Designing a minibinder against the methyltransferase RsmD

The surface that this binder covered was made mostly of loops, with the end of a helix and some strand beside them, and it mixed acidic, basic and nonpolar side chains. It belongs to RsmD, the 16S rRNA (guanine(966)-N(2))-methyltransferase from Eubacteriales, and the sequence used may be one domain of that protein. The binder, 63 residues long, faced it with two helices. All structures and binding outcomes here were predicted from models of the interface, and none was measured.

Target sequence: MPRVVSGKYRGTHLAAPKGENTRPTSDKVKEALFSIIQTRTPDARFLDLFAGSGQMGIEALSRGASEAFFVEYRGEASALIRDNIRKVHAERDAKVISADISSALRRLGEENRKFDLIFLDPPYAETEKQWSKTADLIGRYGLLEKGGMVIIEHSSDVDLQKNVINLTLTRRCKYGLTLLTFFTDRTILGE

Starting binder: GNITPRDVPRGDSPEAIEVRETTLLFIDAAAATDDPEDSARHQRRAKYLAAVLTRIIRRDRAQ

This is the structural model for those sequences.
């Protein structure tokens, strides 16, 4: 069962879709991510793609993010995210989009939403396809804020391209069989 | 009041350099937006990082 690790909701246990209960590797990956982005999380706008239980976006809110959006296609999972948000009383700062990635990102673009931190945890079998599609849409709809980062969790046996339209790989962190791969806007690195 | 680039200290370590660059990006983002709420948000982020940067510089100098 996932739990909030740090911040104002620390110690809260979150409901998870069946088969996504808390696992040692998932807690380690969550701790590692938020340690790396700790200087960026306060007052950040966070986008949790393939959100599952919503644990990553809720952790961001717990650590001081000003807002989190959660995208989850599965109706049962999106309902669990809403329940978890209610449990920590974060309704004011959290929005759930029950839609596929393409529809959700288009809607966010139409609303002129931008995010400082965008996190993806697609199904491992779909990592390369979903990364390629999502990275393209983030760029197309202008969803990444100046100084922002895109982070994807994936299997360590997948090697993502260093450069995808307007995004540059800046860091890889391996935790057992899991990789966190970090990207920033190209213009930030040289401009 | 708002933080400006002049207010952001400079350190020599890789960590200090990275945090300073990020702080300056937030200051620039605050200046670039027409939305007062968004500008204020980026200013808060910059002020937070400037405080973090001060602690990094002190730690680095103290060894």
């Amino acid at each position: 069962m996932p739990r909030v690790v740090s911040g104002k909701y620390r110690g809260t246990h979150l409901a998870a879709p069946k088969g996504e209960n808390t696992r040692p590797t998932s807690d380690k990956v969550k701790e590692a991510l938020f340690s790396i982005i700790q200087t960026r999380t306060p007052d950040a706008r966070f986008l949790d793609l393939f959100a599952g239980s919503g644990q990553m976006g809720i952790e961001a809110l717990s650590r001081g993010a000003s807002e989190a959006f959660f995208v989850e296609y599965r109706g049962e999972a999106s309902a669990l995210i809403r329940d978890n948000i209610r449990k920590v009383h974060a309704e004011r700062d959290a929005k759930v989009i029950s839609a596929d990635i393409s529809s959700a990102l288009r809607r966010l673009g139409e609303e002129n939403r931008k995010f400082d931190l965008i996190f993806l945890d697609p199904p491992y079998a779909e990592t390369e396809k979903q990364w390629s599609k999502t990275a393209d849409l983030i760029g197309r709809y202008g969803l990444l804020e100046k100084g922002g980062m895109v982070i994807i969790e994936h299997s360590s046996d997948v090697d993502l391209q260093k450069n995808v339209i307007n995004l540059t790989l800046t860091r890889r962190c391996k935790y057992g069989l899991t990789l966190l791969t970090f990207f920033t806007d190209r213009t930030i690195l040289g401009e | 009041g708002n933080i400006t680039p002049r207010d952001v200290p400079r350190g020599d370590s890789p960590e200090a350099i990275e945090v300073r660059e990020t702080t300056l990006l937030f200051i620039d983002a605050a200046a670039a937006t027409d939305d007062p709420e968004d500008s204020a948000r980026h200013q808060r982020r910059a002020k937070y990082l400037a405080a973090v940067l001060t602690r990094i510089i002190r730690r680095d100098r103290a060894q």

Each design was made from the baseline, the best binder up to that point, and compared with it. Every substitution was in the binder.

Design 1. R55→A shortened an arginine on helix 2 that had no lasting contact with the target. The variant was predicted to bind about as well as the baseline and was not kept. The alanine made no contact either. Elsewhere, binder R41 settled against target D43 and binder L25 left target I188, with no evident net effect.

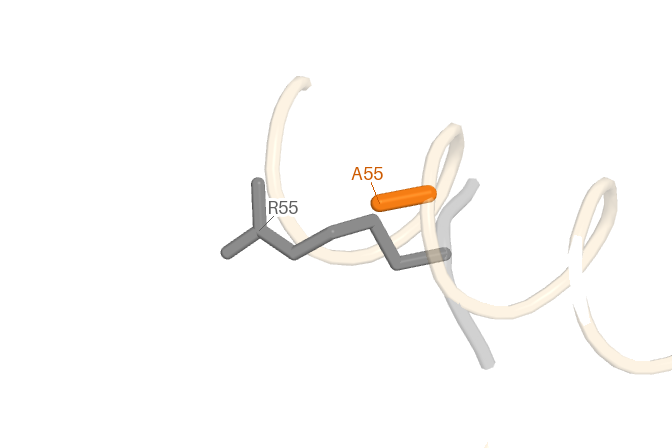
R55→A is shown with the old side chain in gray and the new one in orange; target residues, blue in the close-ups, are too distant to appear here. Here and below, any dashes link polar atoms that lie close in one sampled model; the text follows the consensus of the predictions, so the two can differ.

Design 2. R45→Q replaced a helix 2 arginine that formed a salt bridge with target D116, lay against target D43 and D116, and hydrogen-bonded to the backbone of target R40. Under this substitution, predicted affinity fell sharply, and the baseline stayed. The binder could no longer be placed reliably on the target. Glutamine can donate hydrogen bonds but is shorter and uncharged, so it probably could not serve both the acidic side chain and the backbone.

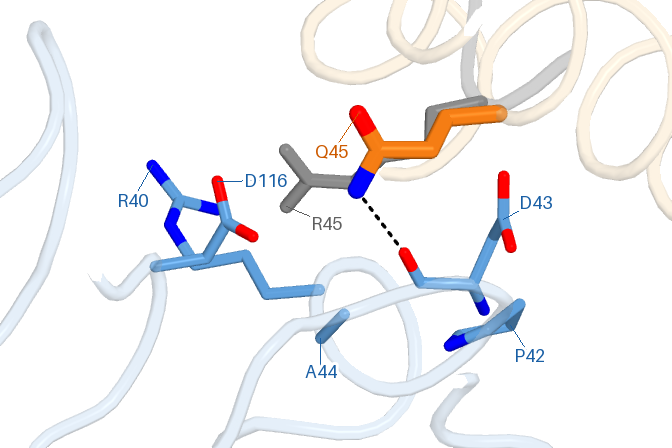
R45→Q is shown with target R40, P42, D43, A44 and D116.

Design 3. A31→L enlarged a helix 1 residue that made no consistent contact with the target. In this variant, the modelled interaction was preserved, and the alanine stayed. The leucine did not engage the target either, so its added nonpolar surface apparently had nothing to bury against.

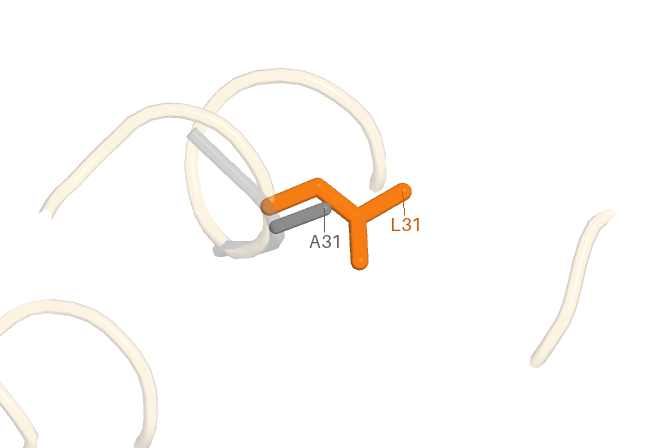
A31→L is shown with no target residue near enough to draw.

Design 4. Y48→A removed a helix 2 aromatic ring that rested on target T39 and P42. Predicted binding held steady, and the tyrosine was retained. The alanine reached neither residue, while binder R41 gained packing against target D43. The ring's contacts therefore seemed dispensable in this background, a reminder that a visible contact need not contribute much.

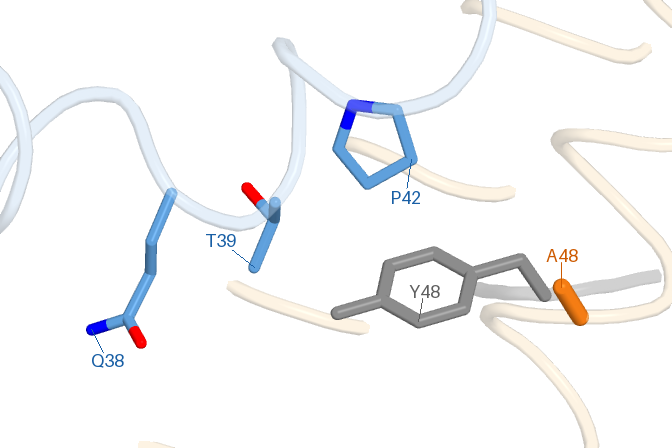
Y48→A is shown with target Q38, T39 and P42.

Design 5. D28→Q, A29→V and A32→S on helix 1 were combined with D38→E on helix 2. Binder D28 had grazed target K146, A29 had packed against it, and A32 had made no stable contact. Binder D38 had formed a salt bridge with target R45 while lying near the like charge of target E145. The variant was predicted to be a stronger binder and became the baseline. Q28 lay against target I188 and hydrogen-bonded to its backbone, V29 packed on target K146 and I188, and S32 hydrogen-bonded to target K146 through both backbone and side chain. E38 kept the salt bridge. Binder L25 moved from target I188 to L189, binder R41 packed on target D43, and binder T22 lost its hydrogen bond to target R40. A closer fit of helix 1 to the target loops plausibly explained the gain, but no single substitution could be credited.

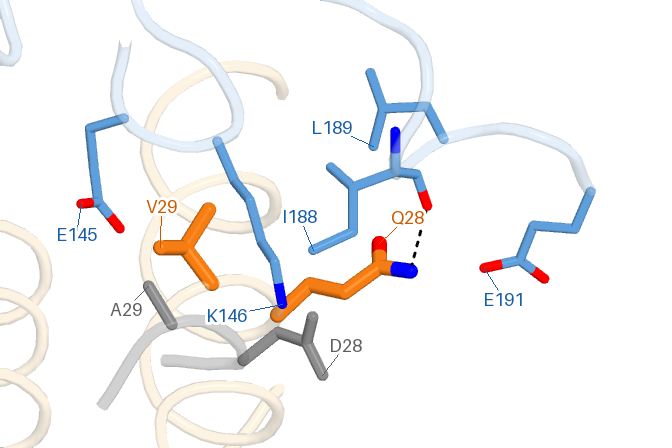
A29→V and D28→Q are shown with target E145, K146, I188, L189 and E191.

Design 6. A31→L was tried on the new baseline, where the alanine still had no regular target partner. The variant was predicted to be no different from the baseline in binding and was set aside. The leucine again found no contact. Neighbouring binder S32 lost the hydrogen bond from its backbone to target K146 at no apparent cost.

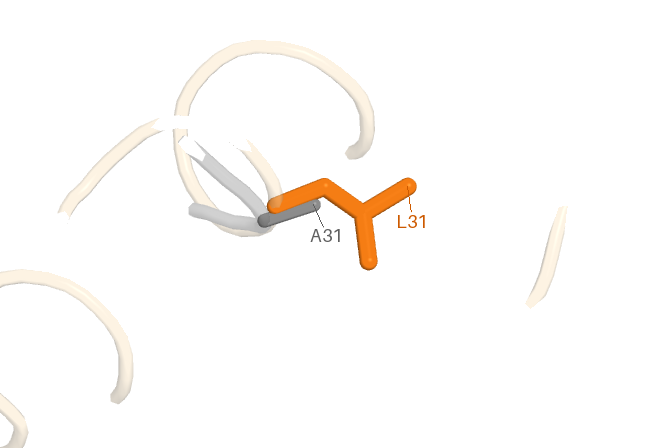
A31→L is shown on the updated binder, with no target residue within drawing range.

Design 7. K47→R exchanged one basic side chain for another at a helix 2 position with no persistent target contact. Computed affinity did not move appreciably, so the lysine stayed. The arginine also went unpartnered, which probably left its extra hydrogen-bonding capacity unused.

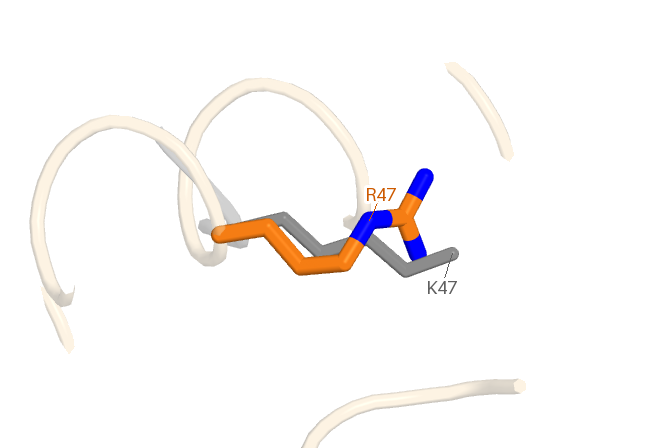
K47→R is shown without target residues, none being close enough.

Design 8. E18→K, V29→H, R41→K and Y48→F were made together. Binder E18 had brushed target R171, V29 had packed on target K146 and I188, and Y48 had rested on target P42. Binder R41 had formed a salt bridge with target D116, hydrogen-bonded to the backbone of target D43, and lain against target D43 and R45. In this variant, the predicted interaction was greatly weakened, and the design was dropped. No dependable bound arrangement emerged. Lysine at 41 may have failed to reproduce arginine's hydrogen bonding, histidine may have crowded position 29, or the reversed charge at 18 may have repelled target R171. These possibilities could not be separated.

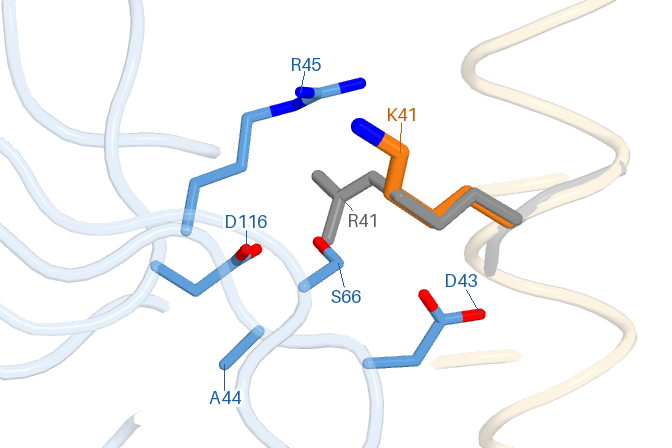
R41→K is overlaid on the earlier design's pose, with target D43, A44, R45, S66 and D116.

Design 9. L25→N, R41→W, R45→K and L49→W spanned both helices. Binder L25 had packed on target G147 and L189, and L49 on target T39, while both arginines had paired with target D116 and bonded to the target backbone. Predicted binding was much lower, and the baseline stood. The model gave no trustworthy placement from which to read new contacts. Disturbing both arginines was a likely cause, although the polar residue at 25 or the bulky ring at 49 could also have contributed.

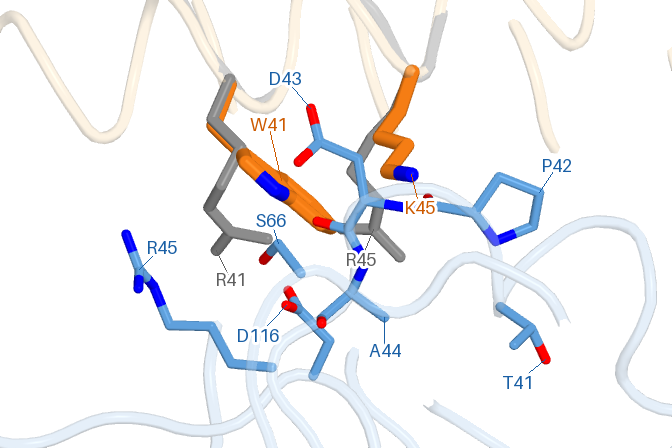
R41→W and R45→K are overlaid on the earlier design's pose, with target residues including P42, D43, R45 and D116.

Design 10. L25→I, E38→S, H42→N and R45→Y came as a set. Binder L25 had touched target G147 and L189, E38 had paired with target R45, and H42 had packed against and hydrogen-bonded to target E145. Binder R45 had linked target D116 to the backbone of target R40. The variant was predicted to be a far weaker binder and was discarded. Its position on the target was unresolved. Given design 2, losing the arginine might have sufficed, but the other substitutions were not tested separately.

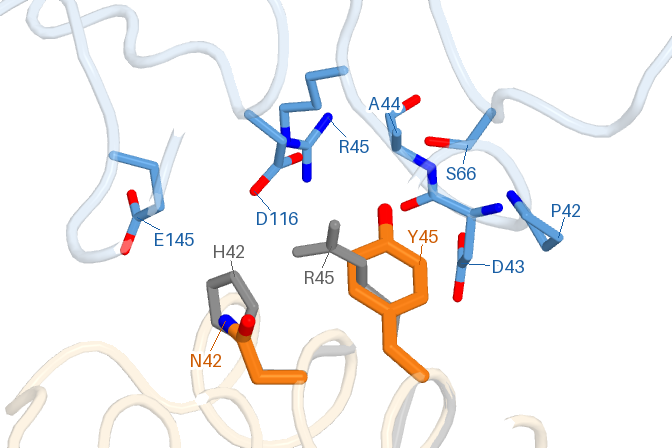
R45→Y and H42→N are overlaid on the earlier design's pose, with target residues including D43, R45, D116 and E145.

Design 11. D7→E lengthened an acidic residue in a binder loop that had no sustained contact with the target. Under this substitution, modelled affinity stayed about level, and the aspartate remained. The glutamate kept the same charge and still made no contact, which likely explained the indifference.

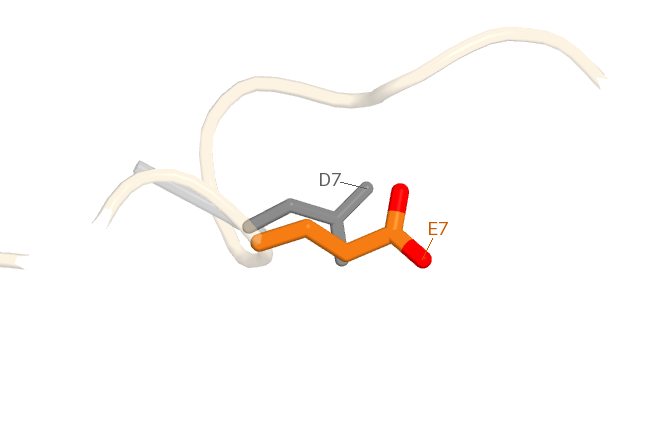
D7→E is shown with no target residue near enough to include.

Design 12. S32→E, E38→R, R45→K and L49→R were introduced together. Binder S32 had hydrogen-bonded to target K146, E38 had paired with target R45, and L49 had packed on target T39. Binder R45 had held target D116 and the backbone of target R40. In this variant, the computed interaction was severely weakened, and none of the substitutions was kept. The binder shifted on the target, and K45 only skimmed target P42 and D116. R38 formed a salt bridge with target E145, and R49 hydrogen-bonded to target T39 but sat near the positive target R40. Binder Y48 and V52 also met target T39. On helix 1, E32 had no stable partner, L25 left target G147, F26 left target R40, and Q28 lost its bond to the backbone of target I188. The new contacts evidently did not offset these losses. Lysine seemed a poor stand-in at 45, though its share of the decline was unknown.

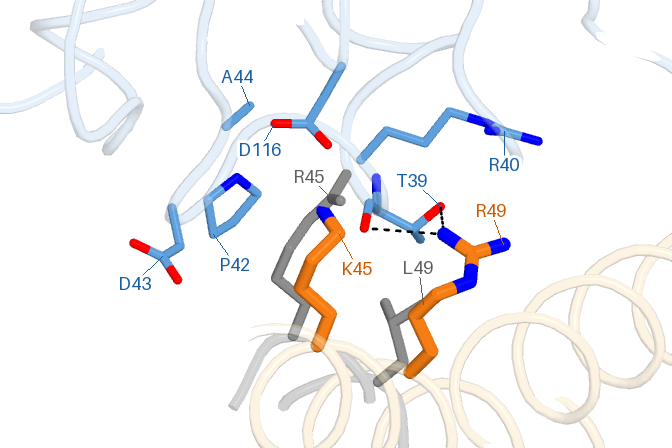
R45→K and L49→R are shown with target T39, R40, P42, D43, A44 and D116.

Design 13. F26→H changed a helix 1 ring that lay against target R40. Predicted binding was far lower, so the phenylalanine stayed. The histidine made no lasting contact. Binder Q28 lost its packing and hydrogen bond with target I188, L25 slid from target L189 to I188, and binder R45 gained a hydrogen bond to the backbone of target P42. A phenyl ring suits arginine's aliphatic stem and flat cationic head. The smaller, more polar histidine probably gave up that support and unsettled helix 1.

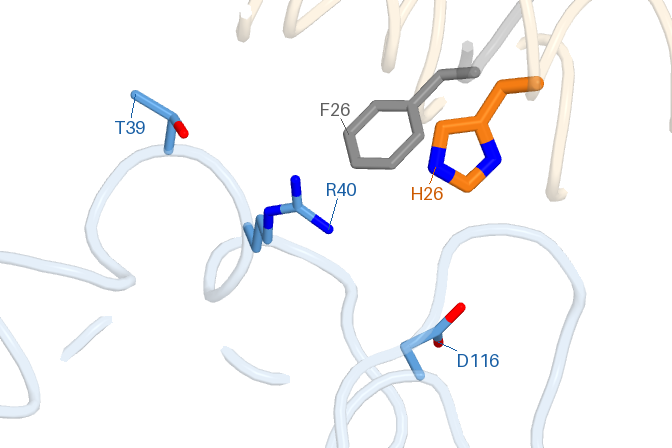
F26→H is shown with target T39, R40 and D116.

Design 14. S32→V removed the hydroxyl from a helix 1 residue that hydrogen-bonded to target K146. The variant was predicted to bind much like the baseline, and the serine was retained. The valine packed against target K146 and I188 instead. Nonpolar contact with the lysine's stem and the isoleucine apparently made up for the lost hydrogen bonds.

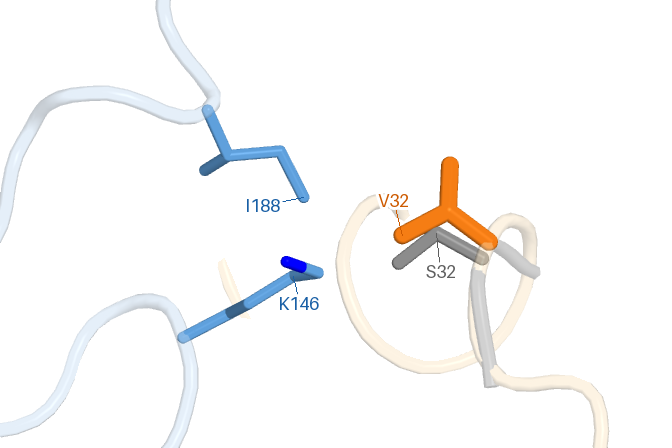
S32→V is shown with target K146 and I188.

Design 15. L49→A trimmed a helix 2 leucine that packed on target T39. Under this substitution, predicted affinity moved upward, and the variant became the baseline. The alanine only grazed target T39, but binder Y48 and V52 now packed against it. The leucine may have held helix 2 slightly away from the target, so that removing its bulk let the neighbours close in.

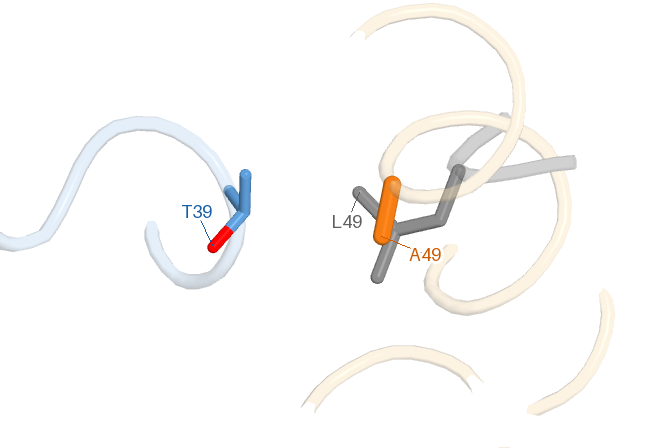
L49→A is shown with target T39.

The best binder was design 15, which carried D28→Q, A29→V, A32→S, D38→E and L49→A. It was predicted to bind far better than the starting binder, with a confidently modelled interface.

Final binder: GNITPRDVPRGDSPEAIEVRETTLLFIQVAASTDDPEESARHQRRAKYAAAVLTRIIRRDRAQ

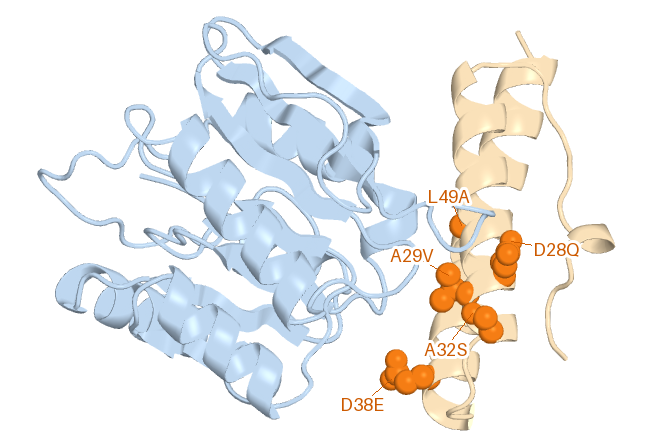
The whole final complex is shown with the target in pale blue, the binder in pale orange and the side chains that differ from the start as orange spheres.

The predictions favored arginine at binder position 45, reaching target D116 and the backbone of target R40, and phenylalanine at 26, lying against target R40. Single substitutions supported both, and every design that replaced binder R45, even with lysine, had much weaker predicted binding. The surrounding polar network paired binder R41 with target D116, R44 with target D43, H42 with target E145, E38 with target R45 and E18 with target R171, though none of these was tested alone.

On helix 1, the models favored Q28, V29 and S32 as a group against target K146 and I188, with valine equally acceptable at 32 and L25 resting on target G147 and L189. Near target T39 they preferred alanine to leucine at binder position 49, leaving room for Y48 and V52. The substitutions tried at binder positions 7, 31, 47 and 55 offered no predicted gain. The changes the predictions most clearly advised against were giving up binder R45 and making the ring at 26 smaller and more polar.